Scientist: The target is the acyl carrier protein from Nocardia, and its site poses a mixed problem. A greasy patch (V65, F67, A68, I69, L71, V72, M88) is ringed by acids (D42, D63, E75, D76, E89), with polar S64, S83 and Q85 among them. A binder has to fill the first and answer the second. Numbering runs along each chain.

Target sequence: MTGRLRGADDEHISDSAIDCRREFNSMSSWLNDKLRSVLQKDLALDVENIGPDDRLIEDLGMDSVAFAIALVAIEDHTGLQLSGQQLMECRTVGEVDTLLRVALAGGPGLSADA

Starting binder: PSFAERMLRFMMDLVLKLMRAKRAAGEGEFPFTEKERRAMMKAFERMAREMEEAEDLSEEQREMVRFITSIFRRLLQ

Structure prediction before any mutation:
Amino acid sequence: MTGRLRGADDEHISDSAIDCRREFNSMSSWLNDKLRSVLQKDLALDVENIGPDDRLIEDLGMDSVAFAIALVAIEDHTGLQLSGQQLMECRTVGEVDTLLRVALAGGPGLSADA
Amino acid sequence: PSFAERMLRFMMDLVLKLMRAKRAAGEGEFPFTEKERRAMMKAFERMAREMEEAEDLSEEQREMVRFITSIFRRLLQ
């Protein structure tokens, strides 16, 4: 039924706890819908197991090709022309999400070129 | 590491990955989808422009950017 340890010290983790994490991440509003689409469809990542503190390189395994795909896919989905610098300054998924939320809140005519 | 150094390493890694992929695929084959090719080209050109505009690059680094950019364009054509 359950894995005995999932990063908790002496606590065991049941299958229902794992399922709850998956459902919460899938239903969470923390992740922008367009970024979710990029991660899931353009990068083929398992977005149901991605949290905001997951690091792009160390935890998701993104390489230069994945980064290039993400940069352009984000532009295609949002209309924002992010610089490579802006995206590379983000270490975690949450930081990319924040970058996008800030840029989108500034309106399409004010997209961040820098 | 500085932003300029990280960006240059990223650009070099893209070129190396493309060279390896084309070598593995054989002559006349292109190992990436058209969407992936467009993304790599657009991202690389954007970053190359950012590097050419950077103030903290040495002339040697600027020449390296131009060199790897020329290789990258040839590989994607």

Colleague: Two binder helices do the work. Helix 1 lies along S64, V65, F67, Q85 and M88, while helix 2 covers A68, I69 and V72 and sends basic residues to the acids. Bear in mind that these structures, and every verdict on binding, are computed predictions from a modelled interface, not measurements.

Scientist: Start with a triple variant: L14V, A39I and E50Y. In helix 1, L14 packs against target S64 and V65. In helix 2, A39 sits on I69 and V72, and E50 packs on S83 and hydrogen-bonds to the backbone of G84 and Q85. Does this compromise recognition of the target?

Colleague: Yes, recognition is predicted to be badly compromised, so the parent sequence stays. The model gives no trustworthy pose, so no new contacts can be read. Losing E50's negative charge may contribute, but three replacements came together and none can be blamed alone.

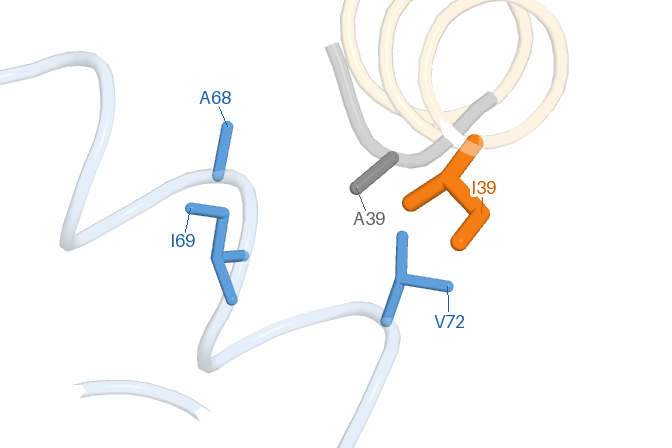
Replacement A39I laid onto the earlier design's pose, with target residues A68, I69 and V72; the old side chain is gray, the new one orange and the target blue. Throughout, dashed lines are the polar contacts of just the one model drawn; the discussion ignores those that don't recur across predictions.

Scientist: Next, F3P alone. F3 is near the start of helix 1 and packs on target Q85. Is the variant predicted to bind better or worse than the parent sequence?

Colleague: Neither; predicted binding looks about equal, and the parent sequence is kept. P3 has only a faint contact with Q85, and M7 lets go of G84. Presumably the aromatic ring at position 3 was contributing little.

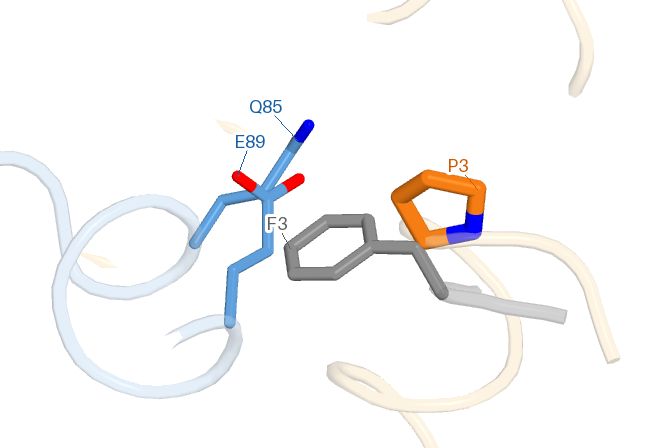
Replacement F3P, with target residues Q85 and E89.

Scientist: Now D13E. D13, in helix 1, hydrogen-bonds to target S64 and packs against it. The charge is the same and the side chain is one carbon longer. In the model, does that tighten or loosen the complex?

Colleague: It loosens the modelled complex severely, and the parent sequence stands. E13 has no reliable placement. Since charge is unchanged, the extra length is the likely culprit.

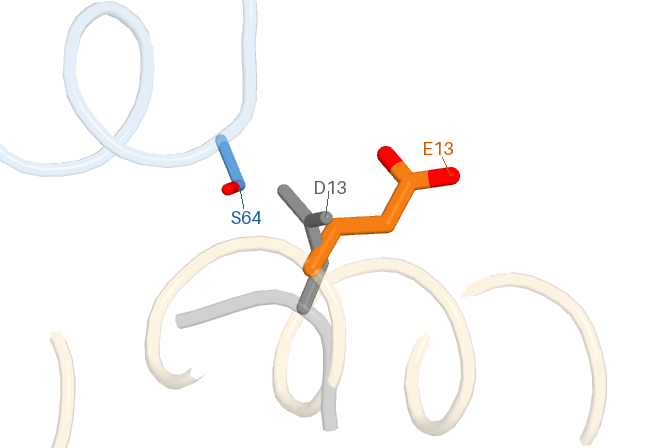
Replacement D13E, with target residue S64.

Scientist: Take F3E with M47Q. F3 touches target Q85, and M47, in helix 2, packs on G84. If we make both, do we lose affinity?

Colleague: Yes, predicted affinity falls a long way, and the parent sequence remains. Neither new side chain is placed with confidence. Both replacements trade a greasy group for a polar one, which may suit this surface poorly, but the pair can't be separated.

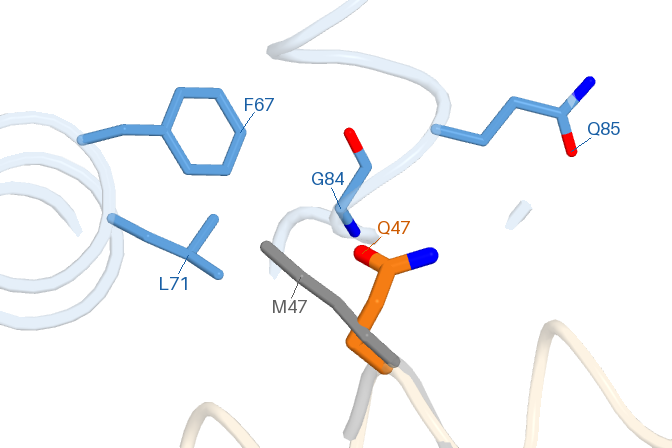
Replacement M47Q laid onto the earlier design's pose, with target residues F67, L71, G84 and Q85.

Scientist: Then R38L plus E50Y. R38, in helix 2, forms a salt bridge with target D76. E50 is the residue that packs on S83 and bonds to the G84 and Q85 backbone. Is the binder improved?

Colleague: It appears not; predicted binding is much worse, and nothing carries forward. The model can't settle the interface. Both replacements remove a charge, a plausible cost at this polar rim, though how the blame divides is unknown.

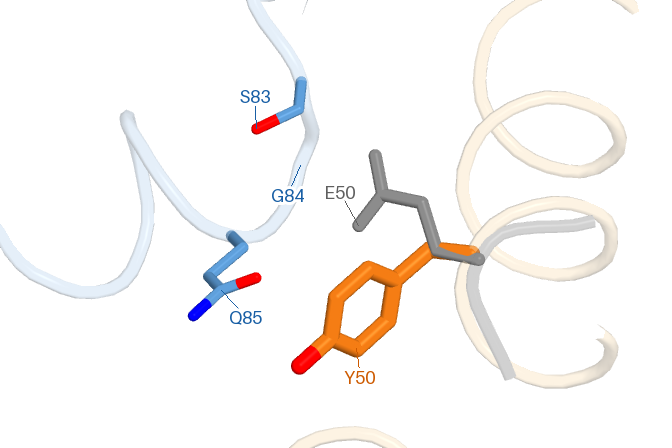
Replacement E50Y laid onto the earlier design's pose, with target residues S83, G84 and Q85.

Scientist: Another triple: F10N, D13E and R38M. F10, in helix 1, packs on target S64, F67 and M88; D13 bonds to S64; R38 pairs with D76. Does recognition suffer?

Colleague: Yes, by a large margin in the prediction, so the parent sequence holds. None of the three has a dependable new position. D13E alone was already predicted to be very damaging, so this variant says little about N10 or M38.

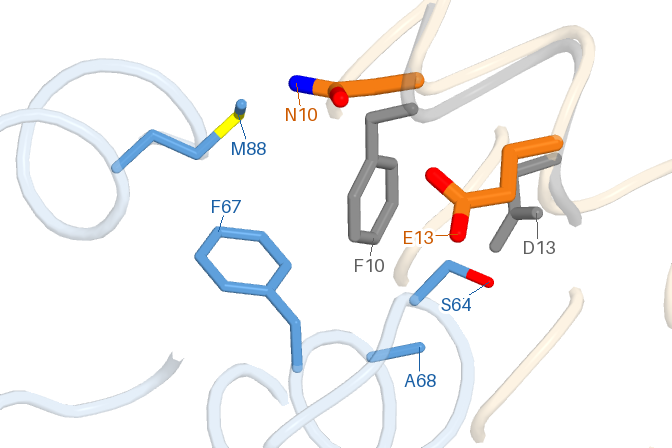
Replacements F10N and D13E laid onto the earlier design's pose, with target residues S64, F67, A68 and M88.

Scientist: What about F3H with A39S? F3 packs on target Q85, and A39 on I69 and V72. Better or worse than the parent sequence?

Colleague: Worse, by prediction, though not as drastically as the last few. The parent sequence is retained. The new contacts are too uncertain to read. S39 would put a polar group against greasy I69 and V72, a possible cause, but H3 changed as well.

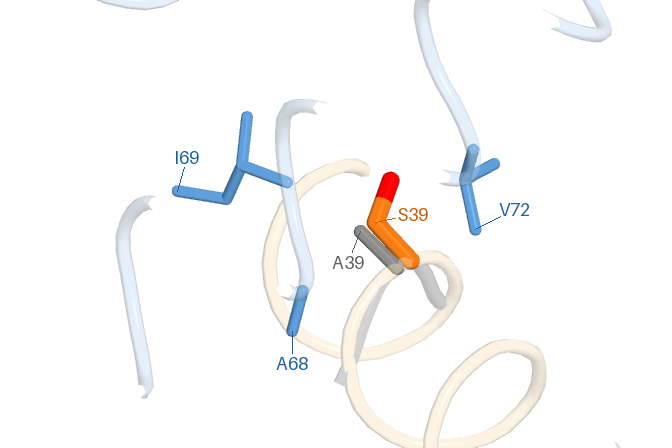
Replacement A39S, with target residues A68, I69 and V72.

Scientist: Now F3H, F10W and E50P. F3 touches target Q85; F10 packs on S64, F67 and M88; E50 packs on S83 and bonds to the G84 and Q85 backbone. Does the modelled complex tighten or loosen?

Colleague: It loosens greatly, and the parent sequence stays. No convincing arrangement emerges. P50 can't offer the acid that E50 did, and W10 is bulkier than F10. Either could hurt; the variant doesn't say which.

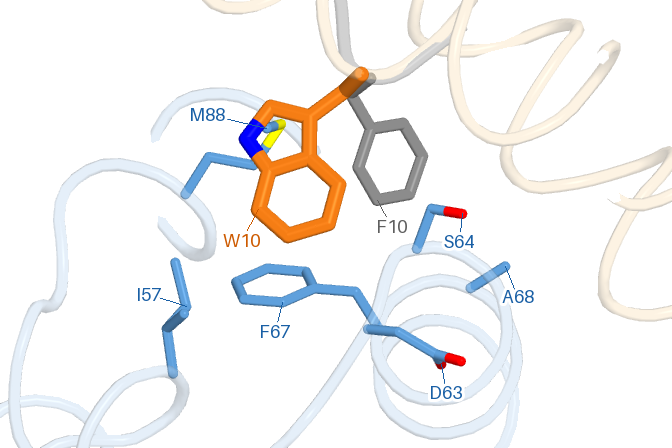
Replacement F10W, with target residues I57, D63, S64, F67, A68 and M88.

Scientist: Keep position 10 but try F10M alone. F10 packs on target S64, F67 and M88. Does this cost affinity?

Colleague: No, predicted affinity rises, and by a lot. F10M becomes part of the parent sequence. M10 keeps S64 and F67 but drops M88; elsewhere A43 gains L71 while A39 loses I69. That tally doesn't explain so large a gain. Perhaps a greasy side chain without a rigid ring simply fits better.

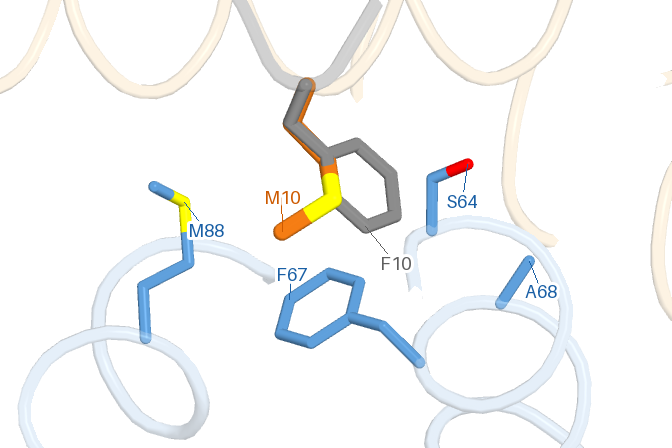
Replacement F10M, with target residues S64, F67, A68 and M88.

Scientist: On that new parent, L14R. L14 packs on target S64 and V65. Is the binder improved?

Colleague: It appears not; binding is predicted to be far worse, and the parent sequence is unchanged. R14 gets no credible pose. The likely reason is a positive charge where a greasy side chain met V65.

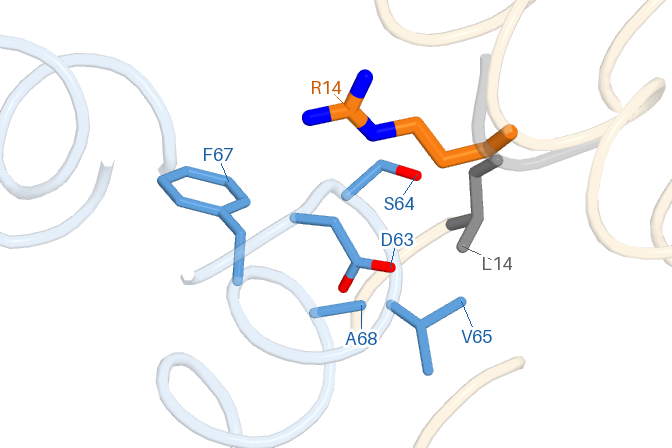
Replacement L14R laid onto the earlier design's pose, with target residues D63, S64, V65, F67 and A68.

Scientist: A43F next. A43, in helix 2, packs on target A68 and L71. Does a much larger aromatic side chain there compromise recognition?

Colleague: Yes, the prediction is worse, so A43 stays for now. Yet F43 holds A68 and L71 and adds F67, and A39 regains I69. Against that, R6 loses its packing on M88 and M47 loses F67. The bulk may be disturbing its neighbors.

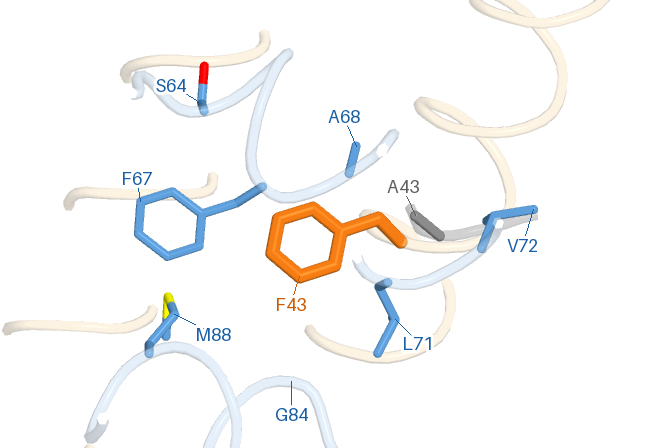
Replacement A43F, with target residues S64, F67, A68, L71, V72, G84 and M88.

Scientist: Try D13E again, now that M10 is in place. D13 still bonds to and packs on target S64. Better or worse?

Colleague: Much worse in the prediction, as before, and the parent sequence keeps D13. E13 again has no firm position. The same result in two parents strengthens the inference that the longer acid doesn't fit by S64.

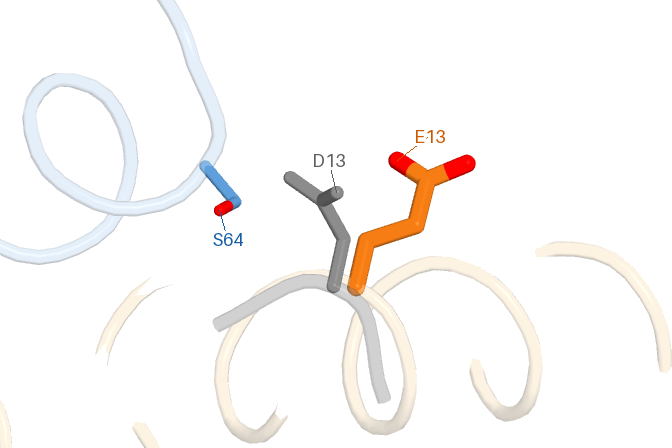
Replacement D13E in the newer parent sequence, with target residue S64.

Scientist: A pair: F3M and K42R. F3 packs on target Q85. K42, in helix 2, packs on V72 and forms a salt bridge with E75. Tighter or looser?

Colleague: Tighter in the model, a clear gain, and both join the parent sequence. M3 touches Q85, M88 and E89. R42 keeps V72 and E75 and adds a salt bridge to D76. A wider reach to the acids may help, but the two replacements can't be credited separately.

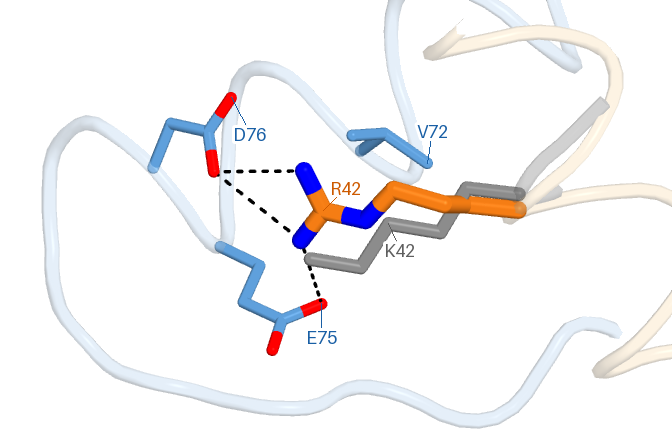
Replacement K42R, with target residues V72, E75 and D76.

Scientist: E50L, by itself. E50 packs on target S83 and bonds to the backbone of G84 and Q85. Do we lose affinity?

Colleague: Yes, a great deal of it by prediction, and E50 stays. L50 has no reliable contacts. A greasy side chain can't make E50's hydrogen bonds, which probably explains the loss.

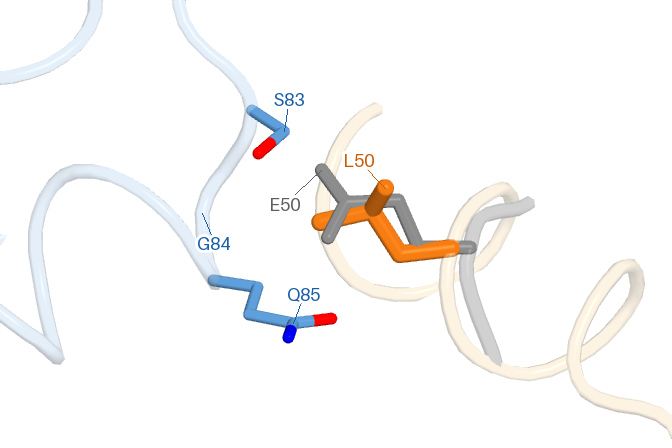
Replacement E50L laid onto the earlier design's pose, with target residues S83, G84 and Q85.

Scientist: Three in helix 1: D13E, L14Y and K17Q. D13 bonds to target S64, L14 packs on S64 and V65, and K17 packs on V65 with a salt bridge to D63. Is this an improvement?

Colleague: It appears not; predicted binding drops sharply and the parent sequence stands. The new side chains can't be placed with confidence. E13 alone would be expected to do this much harm, so Y14 and Q17 remain unjudged.

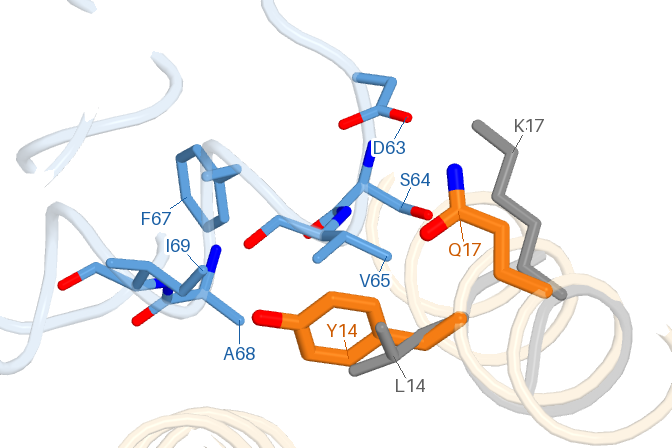
Replacements L14Y and K17Q laid onto the earlier design's pose, with target residues D63, S64, V65, F67, A68 and I69.

Scientist: Test the new arginine: R42N. R42 packs on target V72 and forms salt bridges with E75 and D76. Is recognition compromised?

Colleague: Yes, severely in the prediction, so R42 remains. N42 has no trustworthy pose. Asparagine is short and uncharged, so it can't form those salt bridges, the probable reason.

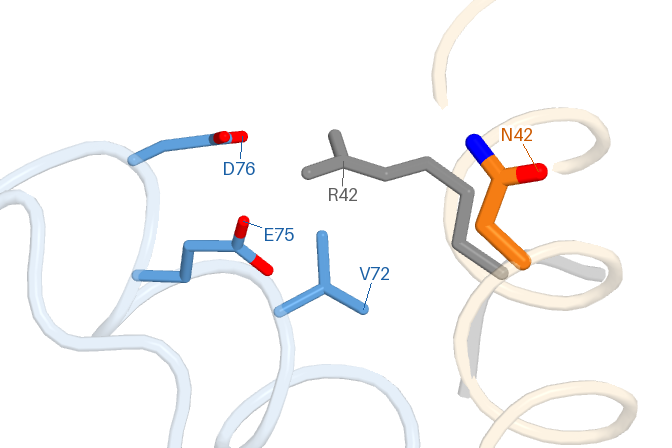
Replacement R42N laid onto the earlier design's pose, with target residues V72, E75 and D76.

Scientist: Now F30A, M41H and A43F together. F30, in a loop, and M41, in helix 2, have no steady target contact. A43 packs on target A68 and L71. Better or worse than the parent sequence?

Colleague: Better, by a clear predicted margin, and all three carry forward. A30 and H41 still make no steady contact. F43 covers F67, A68, L71 and M88, and A39 gains A68 and I69, though M47 loses F67. More greasy contact may help. But A43F alone looked worse in an earlier parent, so its partners or the changed background may matter.

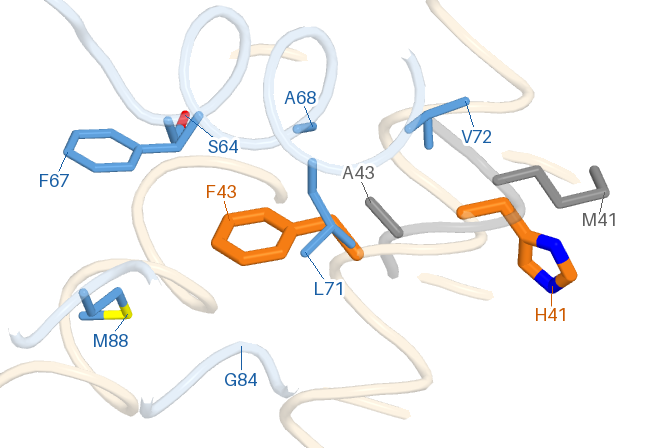
Replacements A43F and M41H, with target residues S64, F67, A68, L71, V72, G84 and M88.

Scientist: And M3P, L14R and A54M? M3 packs on target Q85, M88 and E89; L14 on S64 and V65; A54, in a loop, has no steady target contact. Tighter or looser?

Colleague: Far looser in the model, so the parent sequence is kept. No new contact can be trusted. L14R alone had already been predicted to be ruinous, and its charge against V65 is again the likeliest problem. P3 and M54 can't be assessed here.

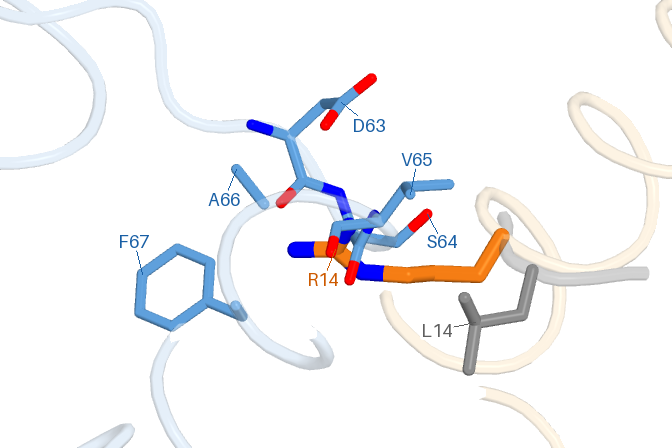
Replacement L14R laid onto the earlier design's pose, with target residues D63, S64, V65, A66 and F67.

Scientist: So which design is the overall best?

Colleague: The parent sequence that came out of the F30A, M41H and A43F variant. It also carries F3M, F10M and K42R, and is predicted to bind far better than the starting binder.

Final binder: PSMAERMLRMMMDLVLKLMRAKRAAGEGEAPFTEKERRAMHRFFERMAREMEEAEDLSEEQREMVRFITSIFRRLLQ

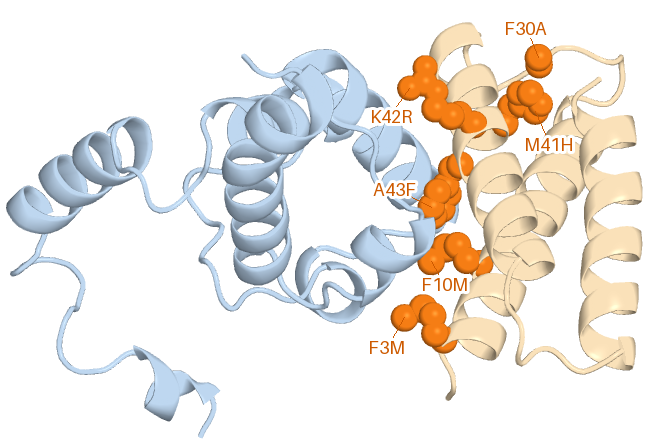
The whole final complex, target pale blue and binder pale orange, with the side chains that differ from the start as orange spheres.

Scientist: What does this target want from a binder, then?

Colleague: The predictions favor a greasy helix 1 with one precise acid. Position 13 wants aspartate beside target S64; glutamate fails each time, twice on its own. Position 14 wants leucine against V65, and arginine is the clearest thing to avoid. Position 10 favors methionine over phenylalanine; asparagine and tryptophan appeared only in losing groups. Position 3 is more tolerant: proline alone cost nothing in the starting binder, and methionine came in with a winning pair.

On helix 2, position 42 needs a long basic side chain for E75 and D76. Arginine serves in the final design, and asparagine fails. Position 50 wants glutamate by S83, G84 and Q85; leucine alone fails, as do the groups containing tyrosine or proline. Position 43 can hold phenylalanine over F67, A68, L71 and M88, but its benefit seems to depend on the rest of the binder. Small A39 fits against A68, I69 and V72, though its replacements were never tested alone.

K35 with D42, and R46 with E75, also carry modelled salt bridges. Neither was varied, so keeping them is sensible but untested. K17 with D63 is nearly as open, having changed only within a group. In short, the predictions favor greasy side chains over the patch, basic ones facing the acids, and acids kept at 13 and 50. Whether any of these designs really binds is still unknown.